# Reading an antibody interface, side chain by side chain

Our target is a bacterial transcription initiation protein, or possibly one domain of it.

Here is its sequence: MTKYLISFPSAAMQVPANEMEAVSEDSHAAIRQAKEAGVYVFGGGIDESVPPVLVSADGTTAQGGYPWAPPINGGFAVFEVPTREEAIAWAARLARACRCDQELRVFGFDPES

The site is mostly helical, with an acidic stretch beside a group of arginines. Facing it is an antibody Fv, a pair of heavy and light variable domains.

We start from this design: VH: EVQLQQSGPELVQPGASVKISCKTSGYTGKYDTVHWVKQSHGKSLEWIGGIAISYGETSYKQSFKDKATLTVDKSSSTAYMELNSLTSEDSAVYYCATKVFKYWGQGTLVTVSA VL: DILLTQSPAILSVSPGERVSFSCRASQSVDDFLHWFQQRINGSPRLLIEYASTLASGIPSRFSGSGSGTDFTLTINSVESEDIADYYCQQRFSTPPTFGSGTKLEIK

Co-folded model of the target and the binder:
Amino acid sequence: MTKYLISFPSAAMQVPANEMEAVSEDSHAAIRQAKEAGVYVFGGGIDESVPPVLVSADGTTAQGGYPWAPPINGGFAVFEVPTREEAIAWAARLARACRCDQELRVFGFDPES
Amino acid sequence: EVQLQQSGPELVQPGASVKISCKTSGYTGKYDTVHWVKQSHGKSLEWIGGIAISYGETSYKQSFKDKATLTVDKSSSTAYMELNSLTSEDSAVYYCATKVFKYWGQGTLVTVSA
Amino acid sequence: DILLTQSPAILSVSPGERVSFSCRASQSVDDFLHWFQQRINGSPRLLIEYASTLASGIPSRFSGSGSGTDFTLTINSVESEDIADYYCQQRFSTPPTFGSGTKLEIK
């Protein structure tokens, strides 16, 4: 079994306000179906109302993230499936439910995780 | 437990306008949308349009763009649909629905008399 | 616009019989197809969402199946309170559309 990250940045979701309720319901339905199929690990949206901080080894914080990196926002989900073909199928289903393309990435195998 | 209460039946003359109200019974989410649906006697349900309560943003089925105008009073959680230039073809029951068609109002009968 | 075609227009059955309603979409809607019941003088009532998920408060004699373009609503053992019109709906593509409906009659 391999873990995959399926995500989209906030700007990729170009949905009018009067259609967002349906998109939210369809996305949650896709997540419920993934849970029923036993392939859903975790997911959620980044809460942009809570600003990120950069934390040093001594526990001190600086406001924001790395200034040279693009911000991390949008929706994220981790799926565990046997094949990349299955991961693509779930990503396609999420793309239809969310009305935007989904980025698919694979996690390296780590038995400690 | 969302309840939708629509205004009462309307008997109107051709060429007139009518404004139907749809009041929700409670707070709705950020993107809650009121949909309006027409049902002529003995016919299927036809989506007219929708309005996002908090944003006021609207969308319409193309055939209703010149017939219907959707508005909302956010402070009272009340959506409105105005139908203009009424003809006998506009005689129908009009429903509002919310939570993606999970909850429906009781319907408002509009009768356009000759 | 996605056309939903329901058949037959009228179903006439005896109490306790199994009955099935057909809905066909003009293009794939995946499983984003929903079913409603409307009794005489009543408002539409959600029965099934996402092709097969029973809505809250709906009796287990109702079930749904299908994906893509062909969908079925089934009542396993019809009761007199099931006399109504039944509609399929898609809201996957704007505008949302409803099928033409199937009237259920009890002999």

Every structure and outcome we discuss comes from computation, and none from measurement. Antibody residues carry H: or L: and are numbered sequentially along each chain, while target residues have no prefix. Broadly, the heavy chain covers Pro16 through Glu25, and the light chain reaches from Glu25 to Gln33 and across to Arg93 and Arg96. Each variant is made from the running best and compared with it.

## The light chain around Asp26

We begin with L:Tyr50 to Phe. The tyrosine lies against Asp26 and Ala29, hydrogen bonding to the Asp26 side chain and the backbone of Glu25 and Asp26. This variant is a far poorer predicted binder. The ring keeps its packing but the hydrogen bonds vanish, which suggests that the hydroxyl anchors the loop to the helix.

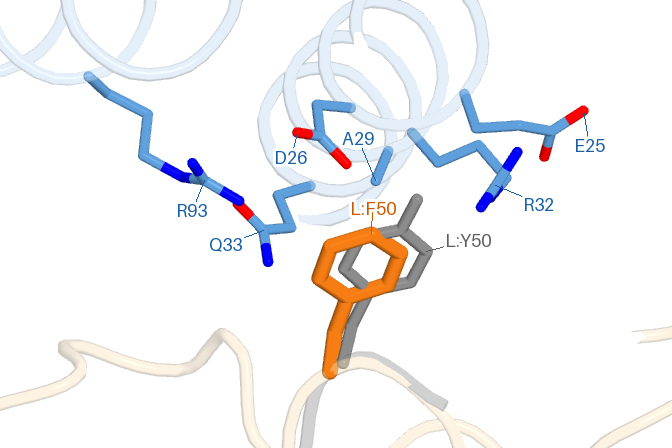
L:Tyr50 to Phe near Glu25, Asp26 and Ala29, with the old side chain gray, the new one orange and target residues blue. Here and below, any dashes link polar atoms that lie close in one sampled model; the text goes by what most predictions agree on, which may be fewer bonds.

Next comes L:Arg91 to Ala, at a residue that forms a salt bridge with Asp26. The substitution is predicted to be deleterious. The antibody adopts a different pose, in which the alanine backbone hydrogen bonds to Gln33, so the arginine probably helps set the orientation.

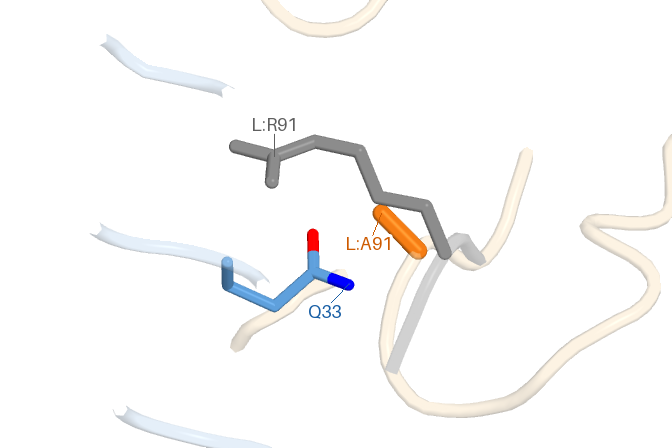
L:Arg91 to Ala near Gln33, with the old binder laid onto the new pose.

## Glu21 and the arginine patch

Now we pair H:Tyr31 to Phe with L:Asp31 to Gly. The tyrosine rests against Ala17, Met20 and Glu21, while the aspartate hydrogen bonds to Gln33 and pairs with Arg93. The variant comes out far behind in the prediction. Phenylalanine retains Ala17 and Met20, but glycine loses both polar interactions and only grazes Arg93. That looks like the larger loss, although we cannot separate the substitutions.

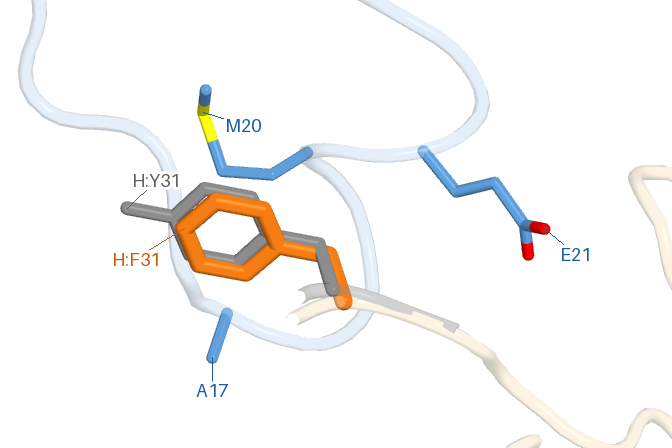
H:Tyr31 to Phe beside Ala17, Met20 and Glu21.

Consider H:Val100 to Thr with L:Asp30 to Glu. The valine touches Glu21, Ala22 and Glu25, and the aspartate forms salt bridges with Arg93 and Arg96. This combination underperforms in silico. Threonine gains a backbone hydrogen bond to Glu21 but loses Ala22, and glutamate holds only Arg96. Either could be responsible: a polar group may suit Ala22 less, and a longer acid may sit poorly between the arginines.

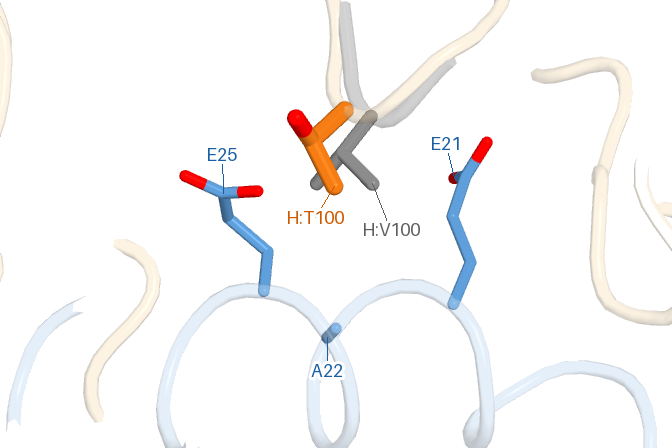
H:Val100 to Thr with Glu21, Ala22 and Glu25.

## The charged rim

Still on the starting design, we take L:Thr53 to Glu and L:Thr94 to Tyr. The first threonine has no steady partner, and the second just brushes Glu19. The result is a better predicted binder and becomes the running best. Glutamate forms a salt bridge with Arg32, tyrosine lies against Glu19, and elsewhere H:Lys102 pairs with Glu25. Longer side chains plausibly extend the interface, but neither earns the credit alone.

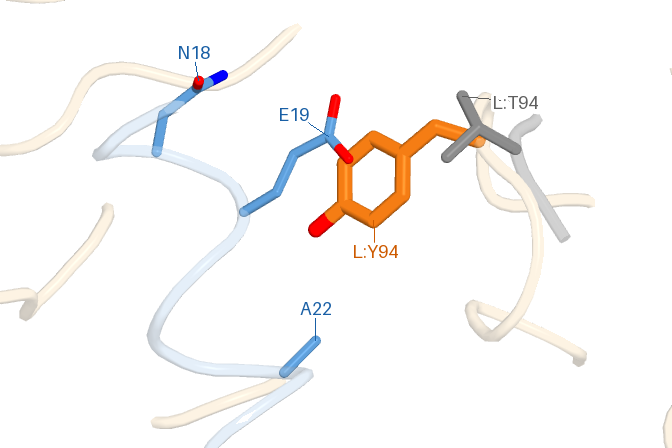
L:Thr94 to Tyr near Asn18, Glu19 and Ala22.

What about H:Asp32 to Gln? The aspartate sits close to Glu21, another acid. This substitution is predicted to be beneficial, and we carry it forward. Glutamine hardly contacts Glu21, but H:Tyr27 now hydrogen bonds to that residue and H:Lys99 meets Glu25. The likely gain is relief of charge repulsion, which lets the neighbours settle in.

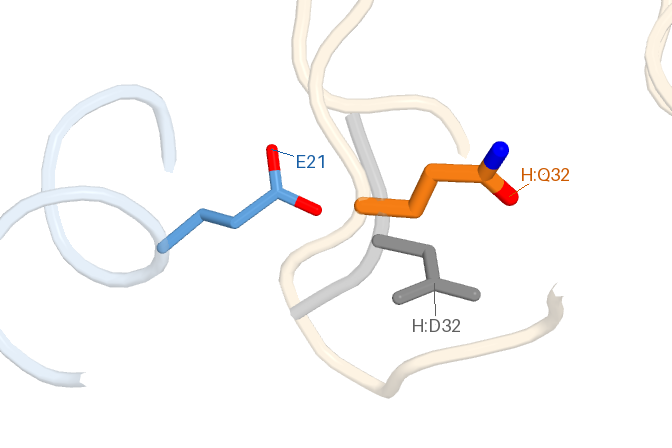
H:Asp32 to Gln beside Glu21.

We turn to L:Glu53 to Thr with L:Tyr94 to Asp. The glutamate pairs with Arg32 while lying near Glu36, and the tyrosine touches Glu19. The pair is predicted to be neutral, so the running best stands. Threonine rests against Arg32, aspartate brings its charge near Glu19, and L:Arg91 loses its salt bridge. The contacts do not explain why this costs so little, and they caution us against calling any of those lost interactions essential.

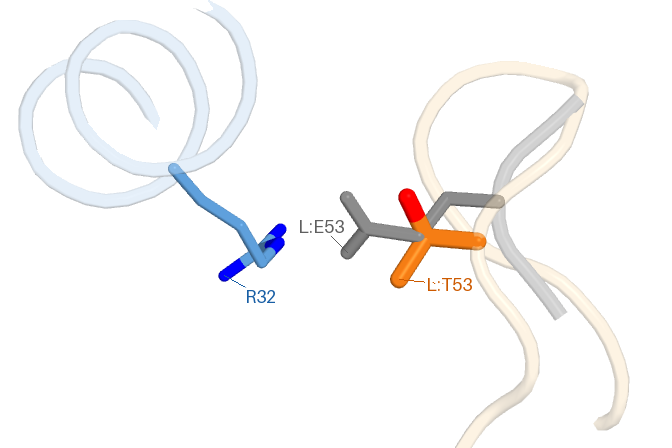
L:Glu53 to Thr beside Arg32.

## The first light loop and the Asn18 region

Take H:Ser59 to Tyr with L:Phe32 to Gln. The serine hydrogen bonds to Asn18, and the phenylalanine lies among Asp26, Arg93, Arg96 and Ala97. Together they are predicted to be damaging. Tyrosine only skims Asn18, and glutamine trades broad packing for a hydrogen bond to Asp26. That bond probably cannot repay what the two positions give up.

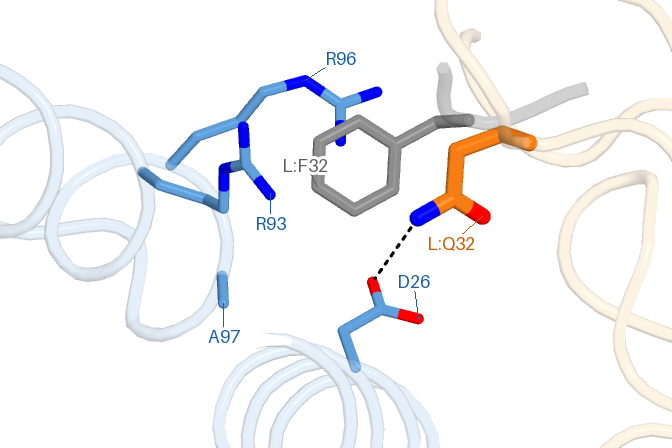
L:Phe32 to Gln among Asp26, Arg93, Arg96 and Ala97.

Now take L:Asp31 to Asn with L:Phe32 to Tyr. The aspartate engages Gln33 and Arg93, and the ring has the neighbours we just met. This variant comes out ahead in the prediction, and both substitutions join the running best. Asparagine keeps the Gln33 hydrogen bond without the salt bridge, while tyrosine keeps its packing with Asp26 and Arg96 only. With contacts lost and none gained, the reason for the improvement is unclear.

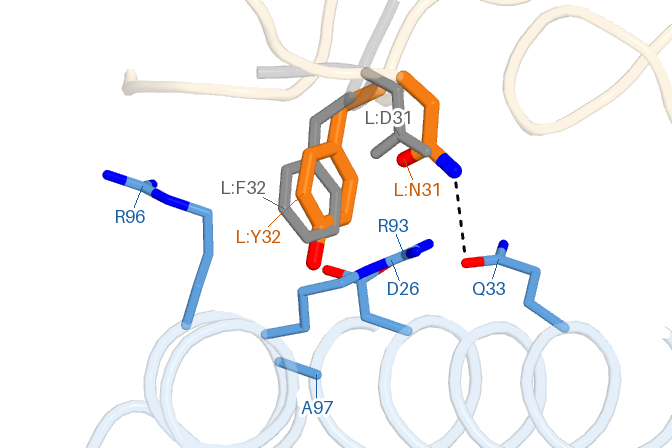
L:Phe32 to Tyr and L:Asp31 to Asn with Asp26, Gln33, Arg93, Arg96 and Ala97.

On the heavy chain we have H:Tyr55 to Asn with H:Ser59 to Asp. The tyrosine covers Ala17, and the serine bonds to Asn18. The changes are predicted to be tolerated, with no gain, and are not kept. Asparagine scarcely reaches Ala17, and aspartate loses the hydrogen bond and sits near acidic Glu19. Apparently, neither original contact is indispensable.

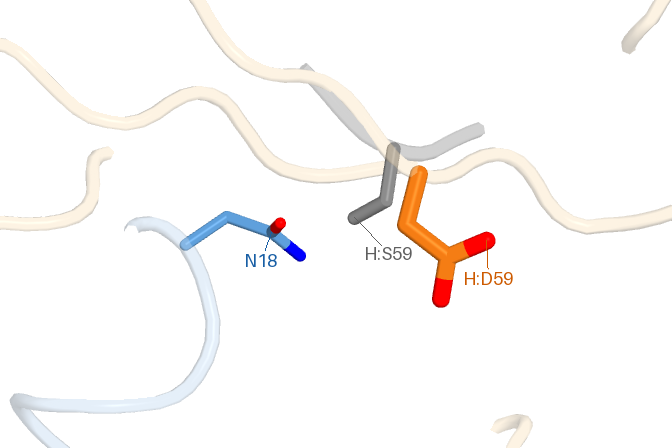
H:Ser59 to Asp beside Asn18.

Our next variant combines H:Tyr55 to Leu with L:Tyr32 to Trp. The first tyrosine touches Ala17, the second Asp26 and Arg96. We get a poorer predicted binder. Leucine largely lets go of Ala17, tryptophan adds Ala97 and Arg99, and H:Thr33 loses its backbone hydrogen bond to Glu21. Since losing the H:Tyr55 ring is tolerated in the previous variant, tryptophan's bulk may be shifting the fit, though leucine is not ruled out.

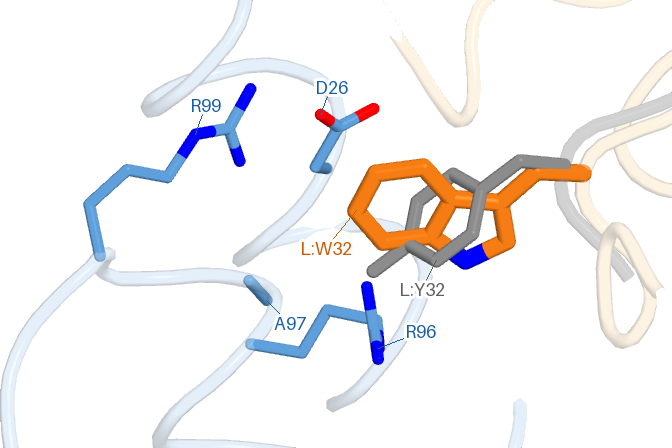
L:Tyr32 to Trp with Asp26, Arg96, Ala97 and Arg99.

Then comes H:Gln32 to Lys with L:Asn31 to Asp. The glutamine grazes Glu21, and the asparagine hydrogen bonds to Gln33. This variant comes out about level in the prediction, leaving the running best in place. Lysine makes no salt bridge with Glu21, while aspartate keeps Gln33 and regains Arg93. At L:31, then, the hydrogen bond seems to matter more than the charge. At H:32, avoiding an acid may be enough.

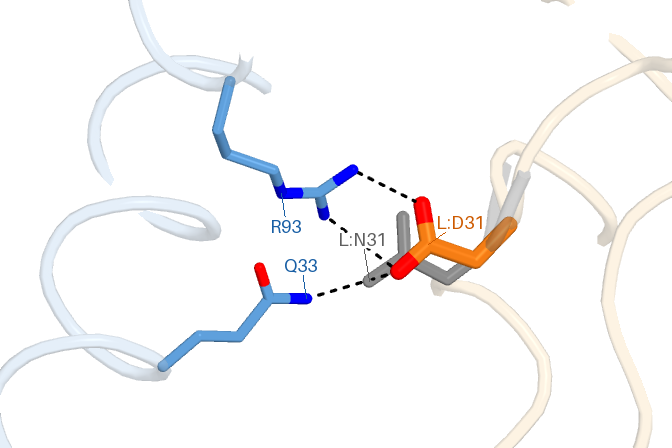
L:Asn31 to Asp with Gln33 and Arg93.

## The surface from Pro16 to Ala29

Here we pair H:Tyr31 to Ala with L:Tyr50 to Leu. The heavy-chain ring touches Ala17 and Met20, and the light-chain tyrosine bonds to Glu25 and Asp26 while covering Asp26 and Ala29. The variant underperforms by a wide margin in silico. Alanine meets Met20 and Glu21, leucine retains only Ala29, and L:Asn31 loses its bond to Gln33. This fits an anchoring role for the L:Tyr50 hydroxyl, although both substitutions may contribute.

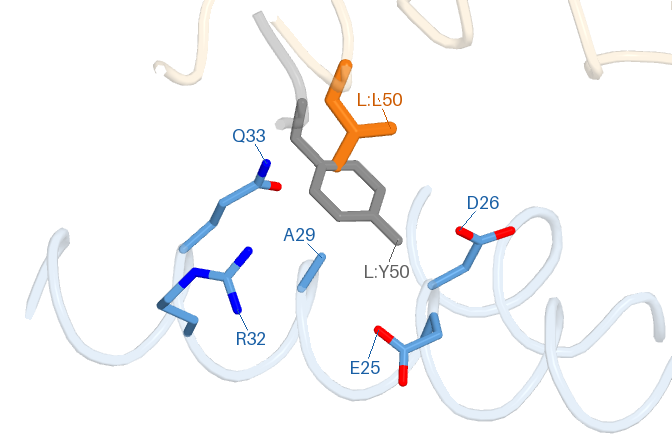
L:Tyr50 to Leu near Glu25, Asp26 and Ala29.

Consider H:Tyr31 to Asn with H:Gly50 to Phe. The tyrosine again lies on Ala17 and Met20, and the glycine hardly reaches Asn18. This pair is predicted to be deleterious. Asparagine keeps only Met20, and phenylalanine presses against Asn18. Meanwhile H:Ala52 loses Ala17, and H:Glu57 loses both Pro16 and its bond to the Ala17 backbone. The new ring may be wedging that loop away, or the missing tyrosine may loosen the same region.

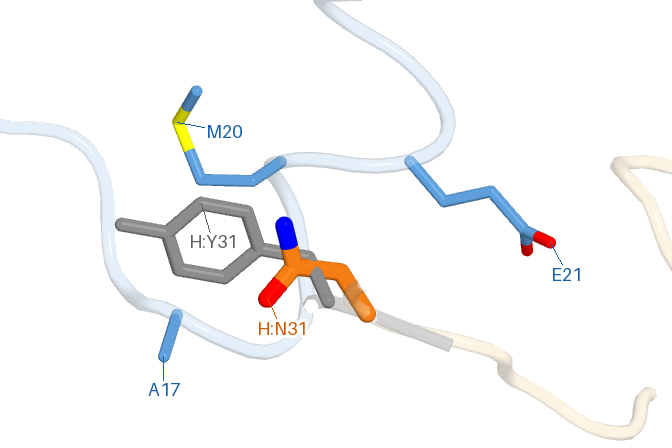
H:Tyr31 to Asn beside Ala17, Met20 and Glu21.

Now we combine H:Ser59 to Gly with H:Thr98 to Asn. The serine hydrogen bonds to Asn18, and the threonine just brushes Glu21. The variant is a much poorer predicted binder and is set aside. The antibody cannot be placed reliably, so we have no new contacts to interpret. Because aspartate is tolerated at H:59 in an earlier pair, altered loop shape or flexibility seems likelier than the lost hydrogen bond alone.

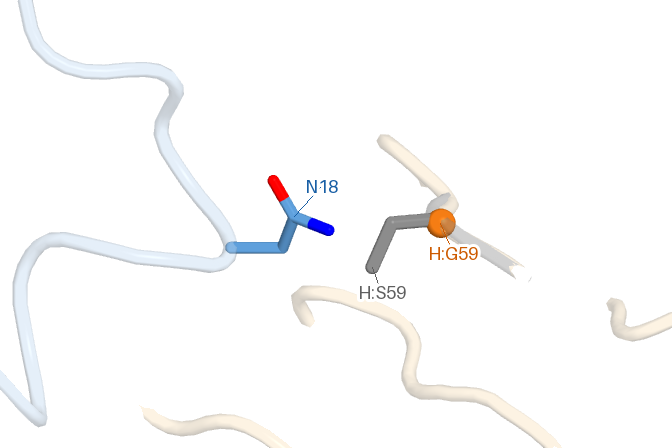
H:Ser59 to Gly near Asn18, with the variant laid onto the earlier design's pose.

## The whole interface

The overall best design carries H:Asp32 to Gln, L:Asp31 to Asn, L:Phe32 to Tyr, L:Thr53 to Glu and L:Thr94 to Tyr. It is a far better predicted binder than the start, and its interface is modelled with confidence.

Here is its sequence: VH: EVQLQQSGPELVQPGASVKISCKTSGYTGKYQTVHWVKQSHGKSLEWIGGIAISYGETSYKQSFKDKATLTVDKSSSTAYMELNSLTSEDSAVYYCATKVFKYWGQGTLVTVSA VL: DILLTQSPAILSVSPGERVSFSCRASQSVDNYLHWFQQRINGSPRLLIEYASELASGIPSRFSGSGSGTDFTLTINSVESEDIADYYCQQRFSYPPTFGSGTKLEIK

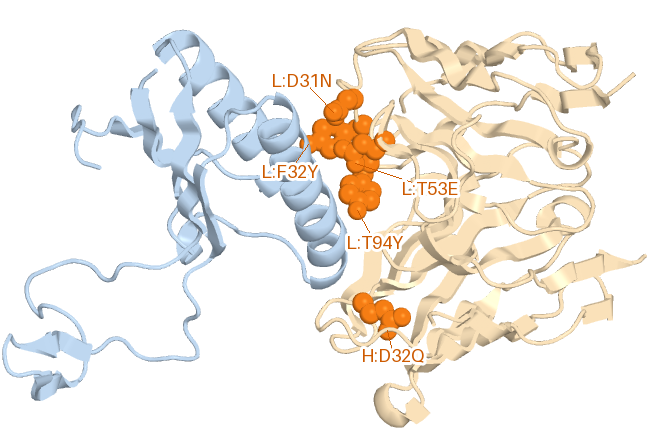
The final complex, with the target pale blue, the binder pale orange and the side chains that differ from the start as orange spheres.

So what does this target want? Around Asp26, the predictions favor tyrosine with its hydroxyl at L:50 and arginine at L:91, each supported by a single substitution. Paired substitutions point more tentatively to a tyrosine-sized ring at L:32, a hydrogen-bond partner for Gln33 at L:31, and aspartate at L:30 facing Arg96. Glutamate at L:53 and tyrosine at L:94 help as a pair, though another pairing does about as well.

On the heavy chain, the predictions favor a non-acidic residue at H:32 near Glu21. With less certainty, they also favor keeping H:Tyr31 against Ala17 and Met20, and H:Val100 against Ala22. H:55 and H:59 allow some variation. The changes to avoid are those that strip the hydrogen bonds from L:50 or return an acid to H:32, and caution is warranted with added bulk at H:50 or L:32 and with glycine at L:31 or H:59.